# Nanobody variants against a DUF6883 domain protein

The binder covers a mixed surface on a DUF6883 domain-containing protein from Methylobacteriaceae: an exposed strand edge, the loop leading into it, and a helix bearing both hydrophobic and charged side chains. The binder is a nanobody that meets this surface mainly through CDR3, with help from CDR1. Nothing here comes from experiment; all structures and binding effects are computational predictions.

Target sequence: MIDEGWWPVLEIPDGKLVDYLLNPEHPTGGPKARFFLSFGFDRSRPQELGRALLAQADALYGTEALRLVQVDGRVRLVVEGPIAAPDGRRPRVRVVWQQQAAIAWRLITAVPLTR

Starting nanobody: QVQLVESGGGLVQAGGSLRLSCAASGRPASKYNMGWYRQAPGKQRELVAAISVDGKTEYGDFVKGRFTISRGNAKNTVYLQMNSLSVEDTAVYYCAATPPLKIDSGSRWYEFFIYWGQGTQVTVSS

Predicted complex (target, then binder):
Amino acid sequence: MIDEGWWPVLEIPDGKLVDYLLNPEHPTGGPKARFFLSFGFDRSRPQELGRALLAQADALYGTEALRLVQVDGRVRLVVEGPIAAPDGRRPRVRVVWQQQAAIAWRLITAVPLTR
Amino acid sequence: QVQLVESGGGLVQAGGSLRLSCAASGRPASKYNMGWYRQAPGKQRELVAAISVDGKTEYGDFVKGRFTISRGNAKNTVYLQMNSLSVEDTAVYYCAATPPLKIDSGSRWYEFFIYWGQGTQVTVSS
């Protein structure tokens, strides 16, 4: 299913970081944003979160922490594990990417893990 | 993971040239967007050059055509050819890599490098 290559193109939609995952006033993303902000991520430097999410996916390549699931007829890549936060902590998060083309995966969300 | 090792730094007179090399191991450089950054004492790290997996290049404004990034034939090497060097180019030069990524408007893919080498010193004397 997942071949030996973690070589799909990862897509971050316009506004996903600034307007959703780092926006504490977002109607559905607010709690997620407050989580990330509490670890030192900052809406004025959205690239820090982007890099953390990319690093998580690349580090977990080829492990059982990265799995394919099918949701409503669409394929999603679910990555679970720690991310490096600006304040030095490593919170565990579930990051969900959705297949847009054969090798293209778009960021859907990132949520805290309790375990 | 990919490990990156820079080489080719050293002392060079103003007006001279240097060629920096970056060797990737663990995974082939050809699978990553690659780049060069530099940092002078007391200054922030800044983009020098970047090359995507499909060959698109970007350069820092200060480069002004003097530097060229390229990929080696061996799939594991990236080069930075630096010509017409001046004292202002004195810095530690870092090789960087990130997986292929597509950014819609407002963000540039070369702002998302996640793997870094230890750096190589370039010193330009007058």
């Amino acid at each position: 299913m997942i071949d030996e290559g973690w070589w799909p193109v990862l897509e971050i939609p316009d506004g996903k970081l600034v307007d959703y995952l780092l926006n504490p006033e977002h109607p559905t993303g607010g709690p997620k944003a407050r989580f990330f902000l509490s670890f030192g991520f900052d809406r004025s430097r959205p690239q820090e979160l982007g890099r953390a999410l990319l690093a998580q996916a690349d580090a977990l390549y080829g492990t059982e922490a990265l799995r394919l699931v099918q949701v409503d007829g669409r394929v999603r890549l679910v990555v679970e594990g720690p991310i490096a936060a600006p304040d030095g902590r490593r919170p565990r998060v579930r990051v969900v990417w959705q297949q847009q083309a054969a090798i293209a995966w778009r960021l859907i969300t990132a949520v805290p893990l309790t375990r | 993971q990919v490990q990156l090792v820079e080489s080719g730094g050293g002392l060079v007179q103003a007006g001279g040239s240097l060629r920096l090399s970056c060797a990737a191991s663990g995974r082939p450089a050809s699978k990553y967007n690659m780049g060069w950054y530099r940092q002078a004492p007391g200054k922030q790290r800044e983009l020098v050059a970047a090359i995507s997996v499909d060959g698109k290049t970007e350069y820092g404004d200060f480069v002004k055509g003097r530097f060229t990034i390229s990929r080696g034939n061996a799939k594991n090497t990236v080069y930075l050819q630096m010509n017409s060097l001046s004292v202002e180019d004195t810095a530690v030069y870092y090789c960087a890599a990130t997986p292929p990524l597509k950014i819609d408007s407002g963000s540039r893919w070369y702002e998302f490098f996640i793997y870094w080498g230890q750096g190589t010193q370039v010193t330009v004397s007058s």

Numbering is sequential along each chain and follows no antibody scheme. Each variant is compared with the working design, the best so far.

## 1. S107L

Ser107 in CDR3 has no consistent contact with the target. The predicted effect of S107L on binding is strongly positive, and the mutation is kept. Leucine rests against target Gln47, probably burying surface that serine is too small to cover.

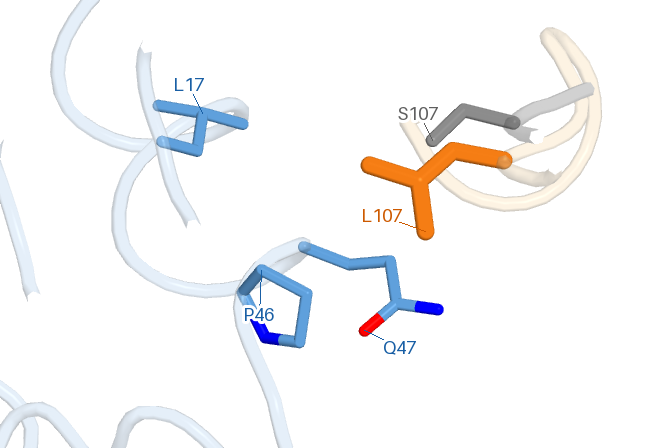
S107L near target Leu17, Pro46 and Gln47, with the old side chain gray, the new one orange and target residues blue. These views use one predicted model apiece and draw its polar contacts as dashes; the description keeps to bonds found in a majority of the models.

## 2. E111R

Glu111 in CDR3 hydrogen-bonds to target Gln47 and makes a backbone hydrogen bond with Arg51. The E111R variant is predicted to bind far worse and is dropped. No reliable complex emerges. Reversing the charge plausibly sets up repulsion with Arg51 and disrupts the bond to Gln47.

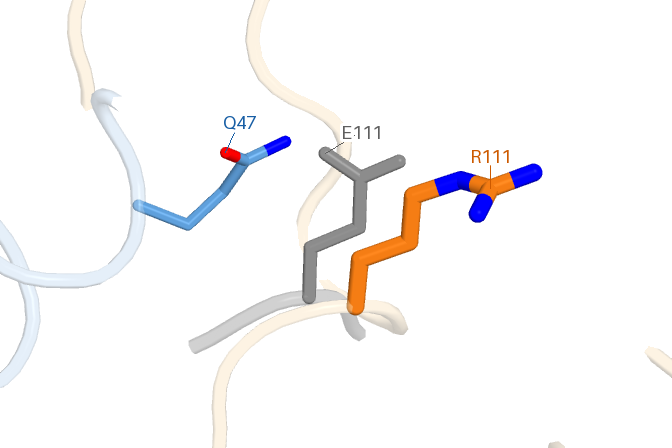
E111R overlaid on the earlier pose, beside target Gln47.

## 3. S105G

Ser105 in CDR3 only grazes target Asp14. The binder bearing S105G outperforms the working design in the predictions and replaces it. Glycine's contact is just as marginal, so the benefit may come from backbone angles that it adopts more easily than serine.

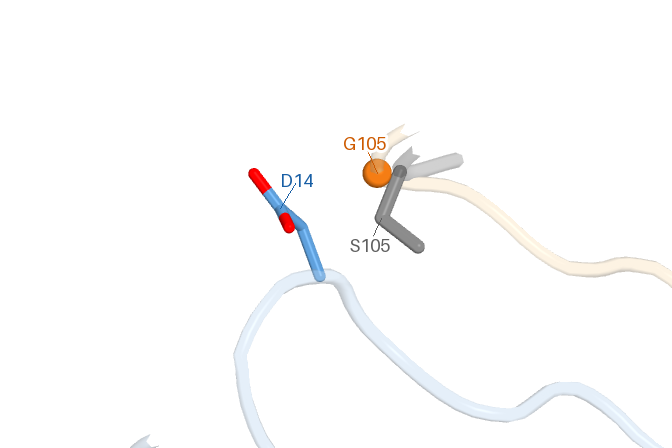
S105G beside target Asp14.

## 4. I114V

Ile114 in CDR3 lies against Arg51, Leu54 and Ala55 on the target helix. The I114V substitution is about neutral for predicted affinity, so isoleucine stays. Valine, one carbon smaller, loses Leu54 but still meets Arg51 and Ala55, which appears sufficient.

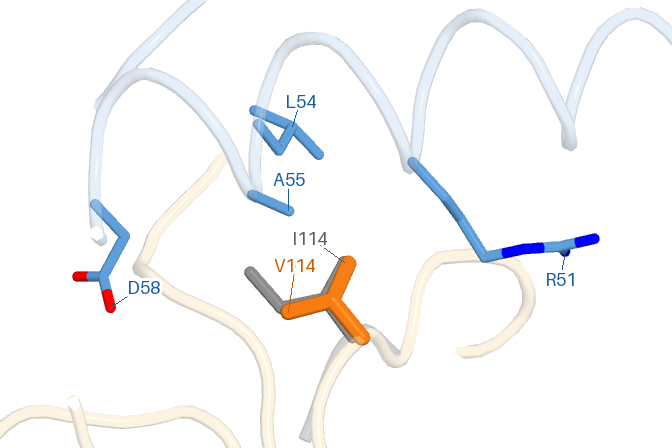
I114V with target Arg51, Leu54, Ala55 and Asp58.

## 5. L101Y

Leu101 in CDR3 makes a hydrophobic contact with target Leu54. The computed effect of L101Y on binding is strongly negative, and leucine is retained. The variant cannot be placed reliably on the target. Tyrosine's rigid ring and polar hydroxyl probably fit poorly between the target's strand and helix.

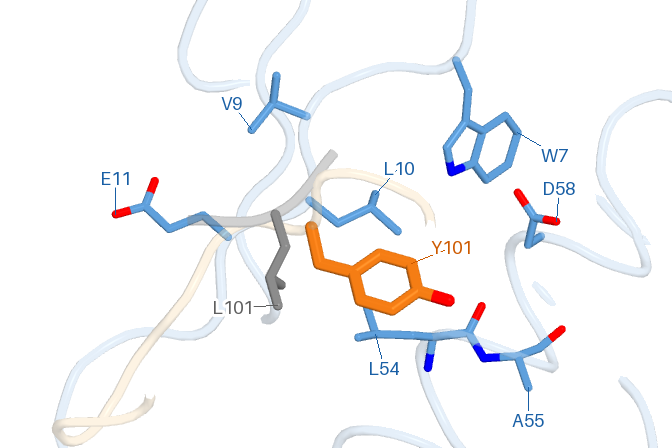
L101Y overlaid on the earlier pose, with target residues including Val9, Leu10 and Leu54.

## 6. K31S

Lys31 in CDR1 leans on target Trp6. The K31S variant is predicted to bind about as well, and is not adopted. Serine only brushes the target loop from Gly5 to Trp7, while binder Pro99 gains contact with Trp7. Either that compensates, or the lysine contributes little.

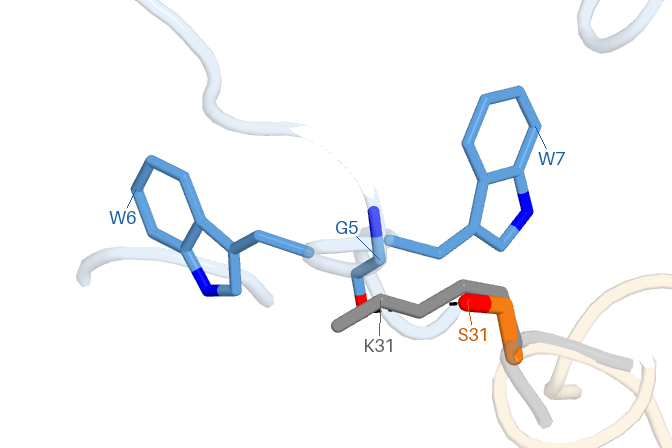
K31S beside target Gly5, Trp6 and Trp7.

## 7. R27V

Arg27 in CDR1 forms a salt bridge with target Asp58. The binder bearing R27V falls far below the working design in predicted binding, so arginine stays. Valine finds no lasting contact, and the nanobody shifts on the target, suggesting that the charge pair helps fix its orientation.

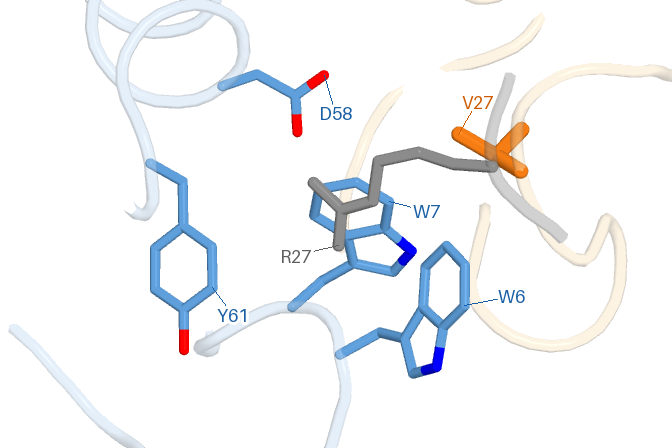
R27V with target Trp6, Trp7, Asp58 and Tyr61.

## 8. Y115I

Tyr115 in CDR3 lies against target Asp58 and hydrogen-bonds to it. The Y115I substitution sharply reduces predicted affinity and is discarded. Isoleucine scarcely reaches Asp58. It lacks both the hydroxyl that can donate to a carboxylate and the broad ring, and either loss may contribute.

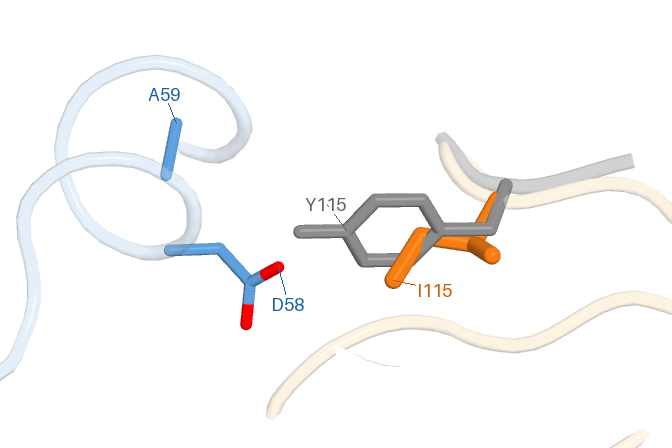
Y115I beside target Asp58 and Ala59.

## 9. F113L

Phe113 in CDR3 makes only glancing contact with target Arg51. The modelled effect of F113L on binding is negative, so phenylalanine remains. Leucine touches Arg51 just as lightly, and the contacts do not explain the decline.

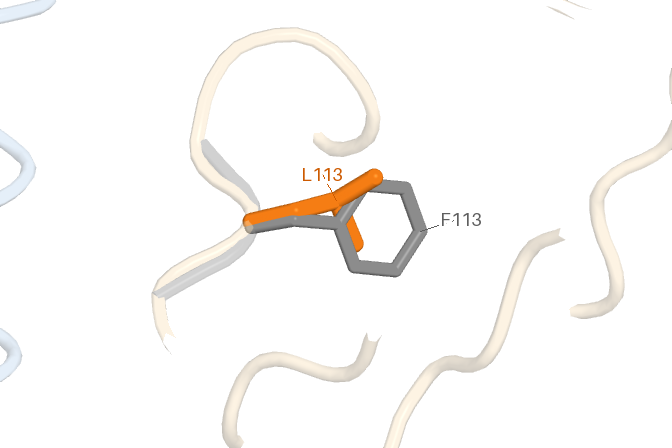
F113L, with no target residue close enough to draw.

## 10. F113W

The same Phe113, at the fringe of target Arg51, now becomes a larger aromatic. The F113W variant is expected to bind far worse and is dropped. It has no dependable bound arrangement. Since smaller and larger replacements both lose ground, phenylalanine may fit a space within the nanobody that supports CDR3.

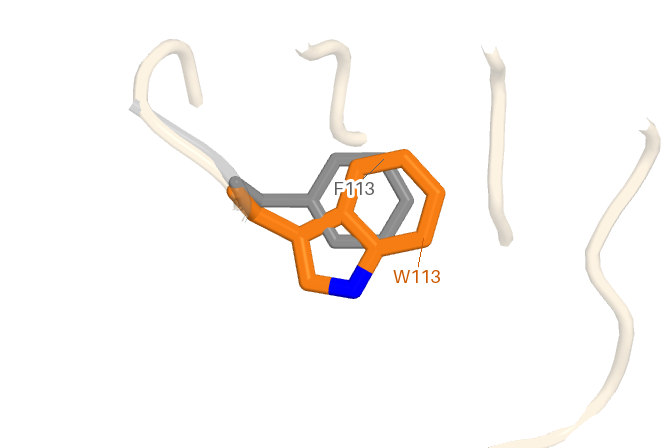
F113W, with no target residue within drawing range.

## 11. D104I

Asp104 in CDR3 sits against target Asp14 in the working design. The binder bearing D104I far outperforms that design in the predictions and takes its place.

Ile104 forms main-chain hydrogen bonds with target Ile12 and Asp14 and nestles against Pro13 and Arg106. Binder Gly106 and Leu107 gain backbone hydrogen bonds to Asp14, and Leu107 also rests against it, while binder Ile103 loses its contact with target Ile12. Removing a negative charge beside Asp14 may relieve repulsion, and a β-branched residue, which favors extended backbone, may help the loop pair further along the target strand.

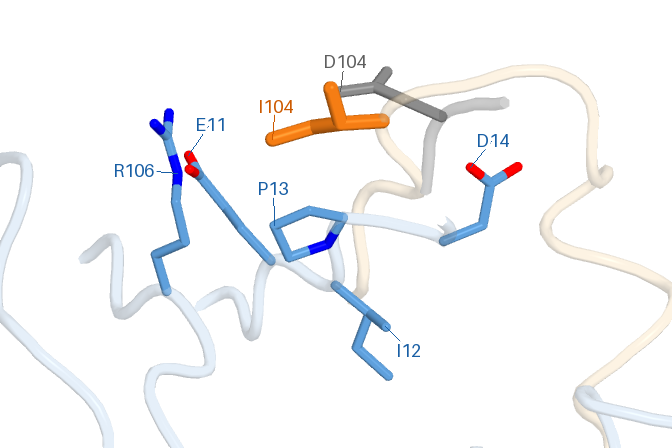
D104I with target Glu11, Ile12, Pro13, Asp14 and Arg106.

## 12. K102W

Lys102 in CDR3 pairs its backbone with those of target Leu10 and Ile12 and lies along Glu11. The K102W substitution greatly reduces computed affinity and is not kept. The model finds no convincing placement. A bulky indole may disturb the strand pairing, and the positive charge beside Glu11 is also gone.

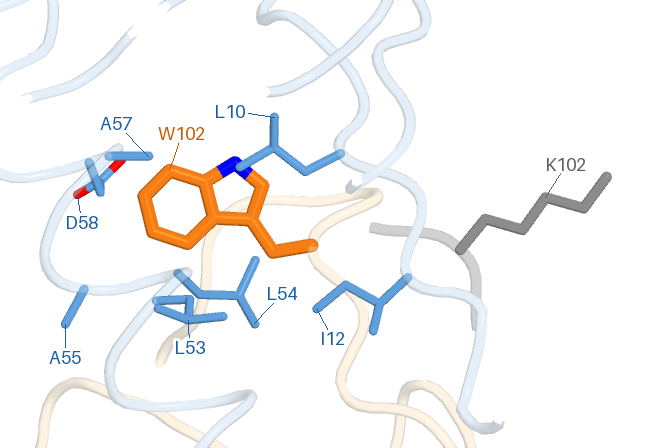
K102W overlaid on the earlier pose, with target residues including Leu10, Ile12 and Leu54.

## 13. K56T

Lys56 in CDR2 has no persistent target contact. The predicted effect of K56T on binding is neutral, and the working design is unchanged. Threonine does not engage the target either, consistent with a position outside the interface.

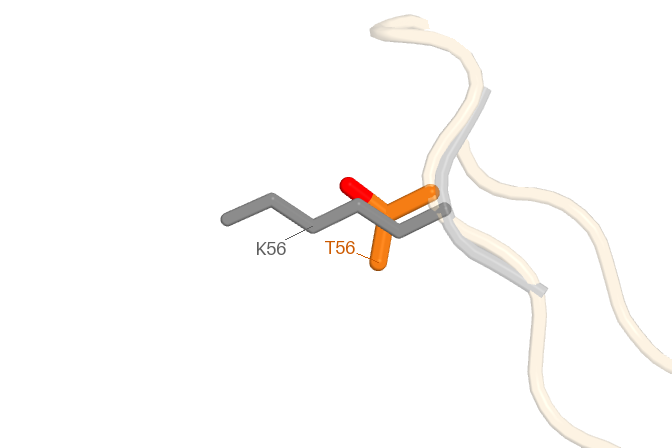
K56T, with no target residue near enough to show.

## 14. K102A

Lys102, paired with the target strand and resting on Glu11, is now trimmed to a methyl side chain. The K102A variant is predicted to bind far worse, so lysine stays. Its bound position is uncertain, although alanine could in principle make the same backbone bonds. Excess bulk cannot explain both this and K102W, which points to lysine's long, flexible chain or its charge as the missing feature.

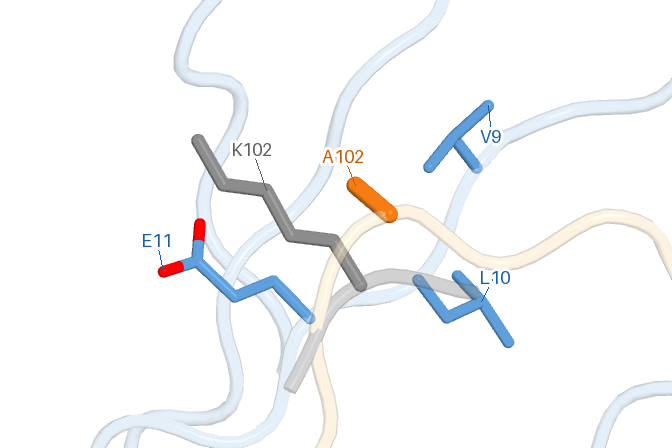
K102A beside target Val9, Leu10 and Glu11.

## 15. I114V

This mutation recurs with D104I in place, where Ile114 still contacts target Arg51, Leu54 and Ala55. The binder bearing I114V performs like the working design in the predictions and is not carried forward. Valine again gives up only Leu54, reinforcing the inference that this particular contact is dispensable.

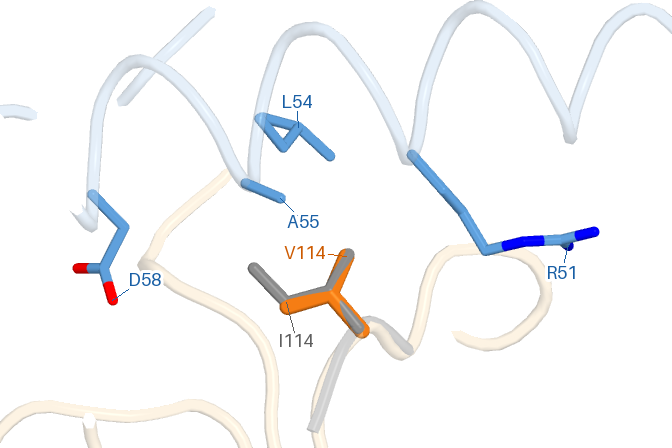
I114V beside target Arg51, Leu54, Ala55 and Asp58.

## 16. I114Y

Ile114, on that same patch of target helix, now becomes aromatic. The I114Y substitution severely reduces predicted affinity, and isoleucine is retained. No well-defined complex results. With valine tolerated, the likely limit is space, as the helix surface seems to suit a compact aliphatic group.

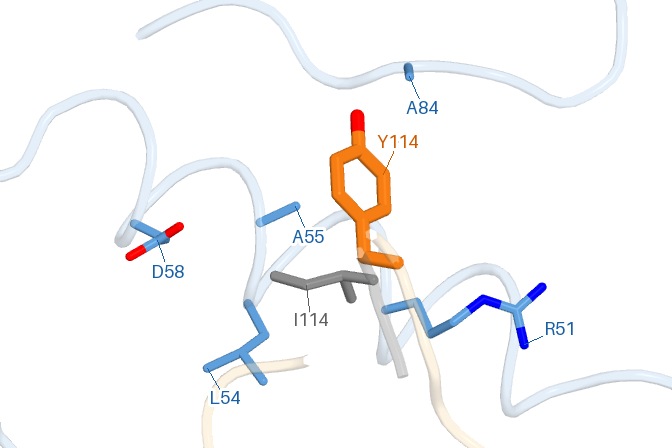
I114Y overlaid on the earlier pose, with target Arg51, Leu54, Ala55, Asp58 and Ala84.

## 17. R108S

Arg108 in CDR3 makes no sustained contact with the target. The computed effect of R108S on binding is neutral, and arginine remains. Serine is likewise unengaged, so neither length nor charge appears to matter much here.

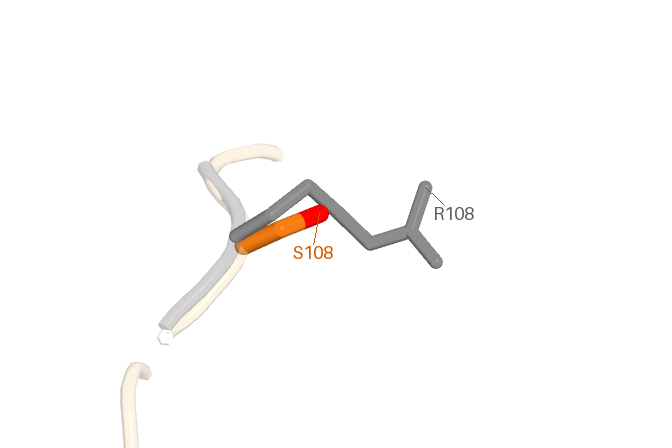
R108S, with no target residue close enough to draw.

## The resulting design

The best design overall is D104I/S105G/S107L. It is predicted to bind far better than the starting nanobody, and its interface is modelled with confidence.

Final sequence: QVQLVESGGGLVQAGGSLRLSCAASGRPASKYNMGWYRQAPGKQRELVAAISVDGKTEYGDFVKGRFTISRGNAKNTVYLQMNSLSVEDTAVYYCAATPPLKIIGGLRWYEFFIYWGQGTQVTVSS

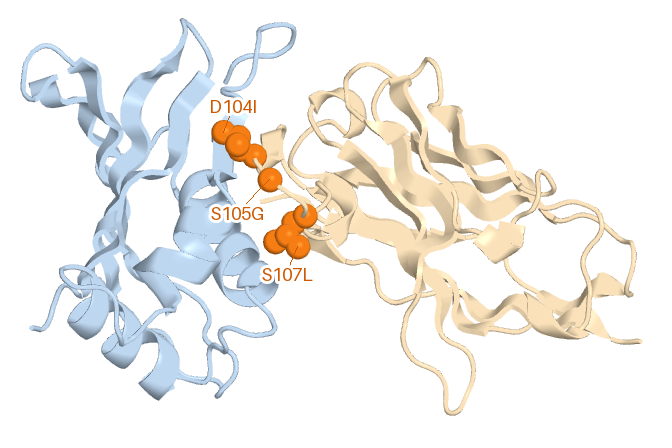
The whole final complex, with the target pale blue, the binder pale orange and the D104I/S105G/S107L side chains as orange spheres.

## What this target wants

Along the target strand, the predictions favor an extended CDR3, with binder Pro100, Lys102 and Ile104 pairing backbone to backbone with target Leu10, Ile12 and Asp14. They prefer lysine at 102 beside target Glu11, and hydrophobic isoleucine over aspartate at 104. Just beyond, glycine at 105 and a leucine at 107 that reaches target Gln47 each fare better than serine.

On the target helix, they favor aliphatic side chains: leucine at binder position 101, and isoleucine or valine at 114. Binder Glu111 supplies an acidic partner near target Gln47 and Arg51. Binder Phe112 also covers this helix, though no variant tests it. Target Asp58 is best met by the positive charge of binder Arg27 and the hydrogen-bonding Tyr115, alongside the untested Tyr32.

The predictions argue against tyrosine at binder positions 101 or 114, charge reversal at 111, and aliphatic replacements at 27 or 115. They also disfavor replacing Lys102 or Phe113, even though the latter hardly meets the target. Positions 31, 56 and 108 each tolerate the small polar residue tried, with no predicted gain in binding.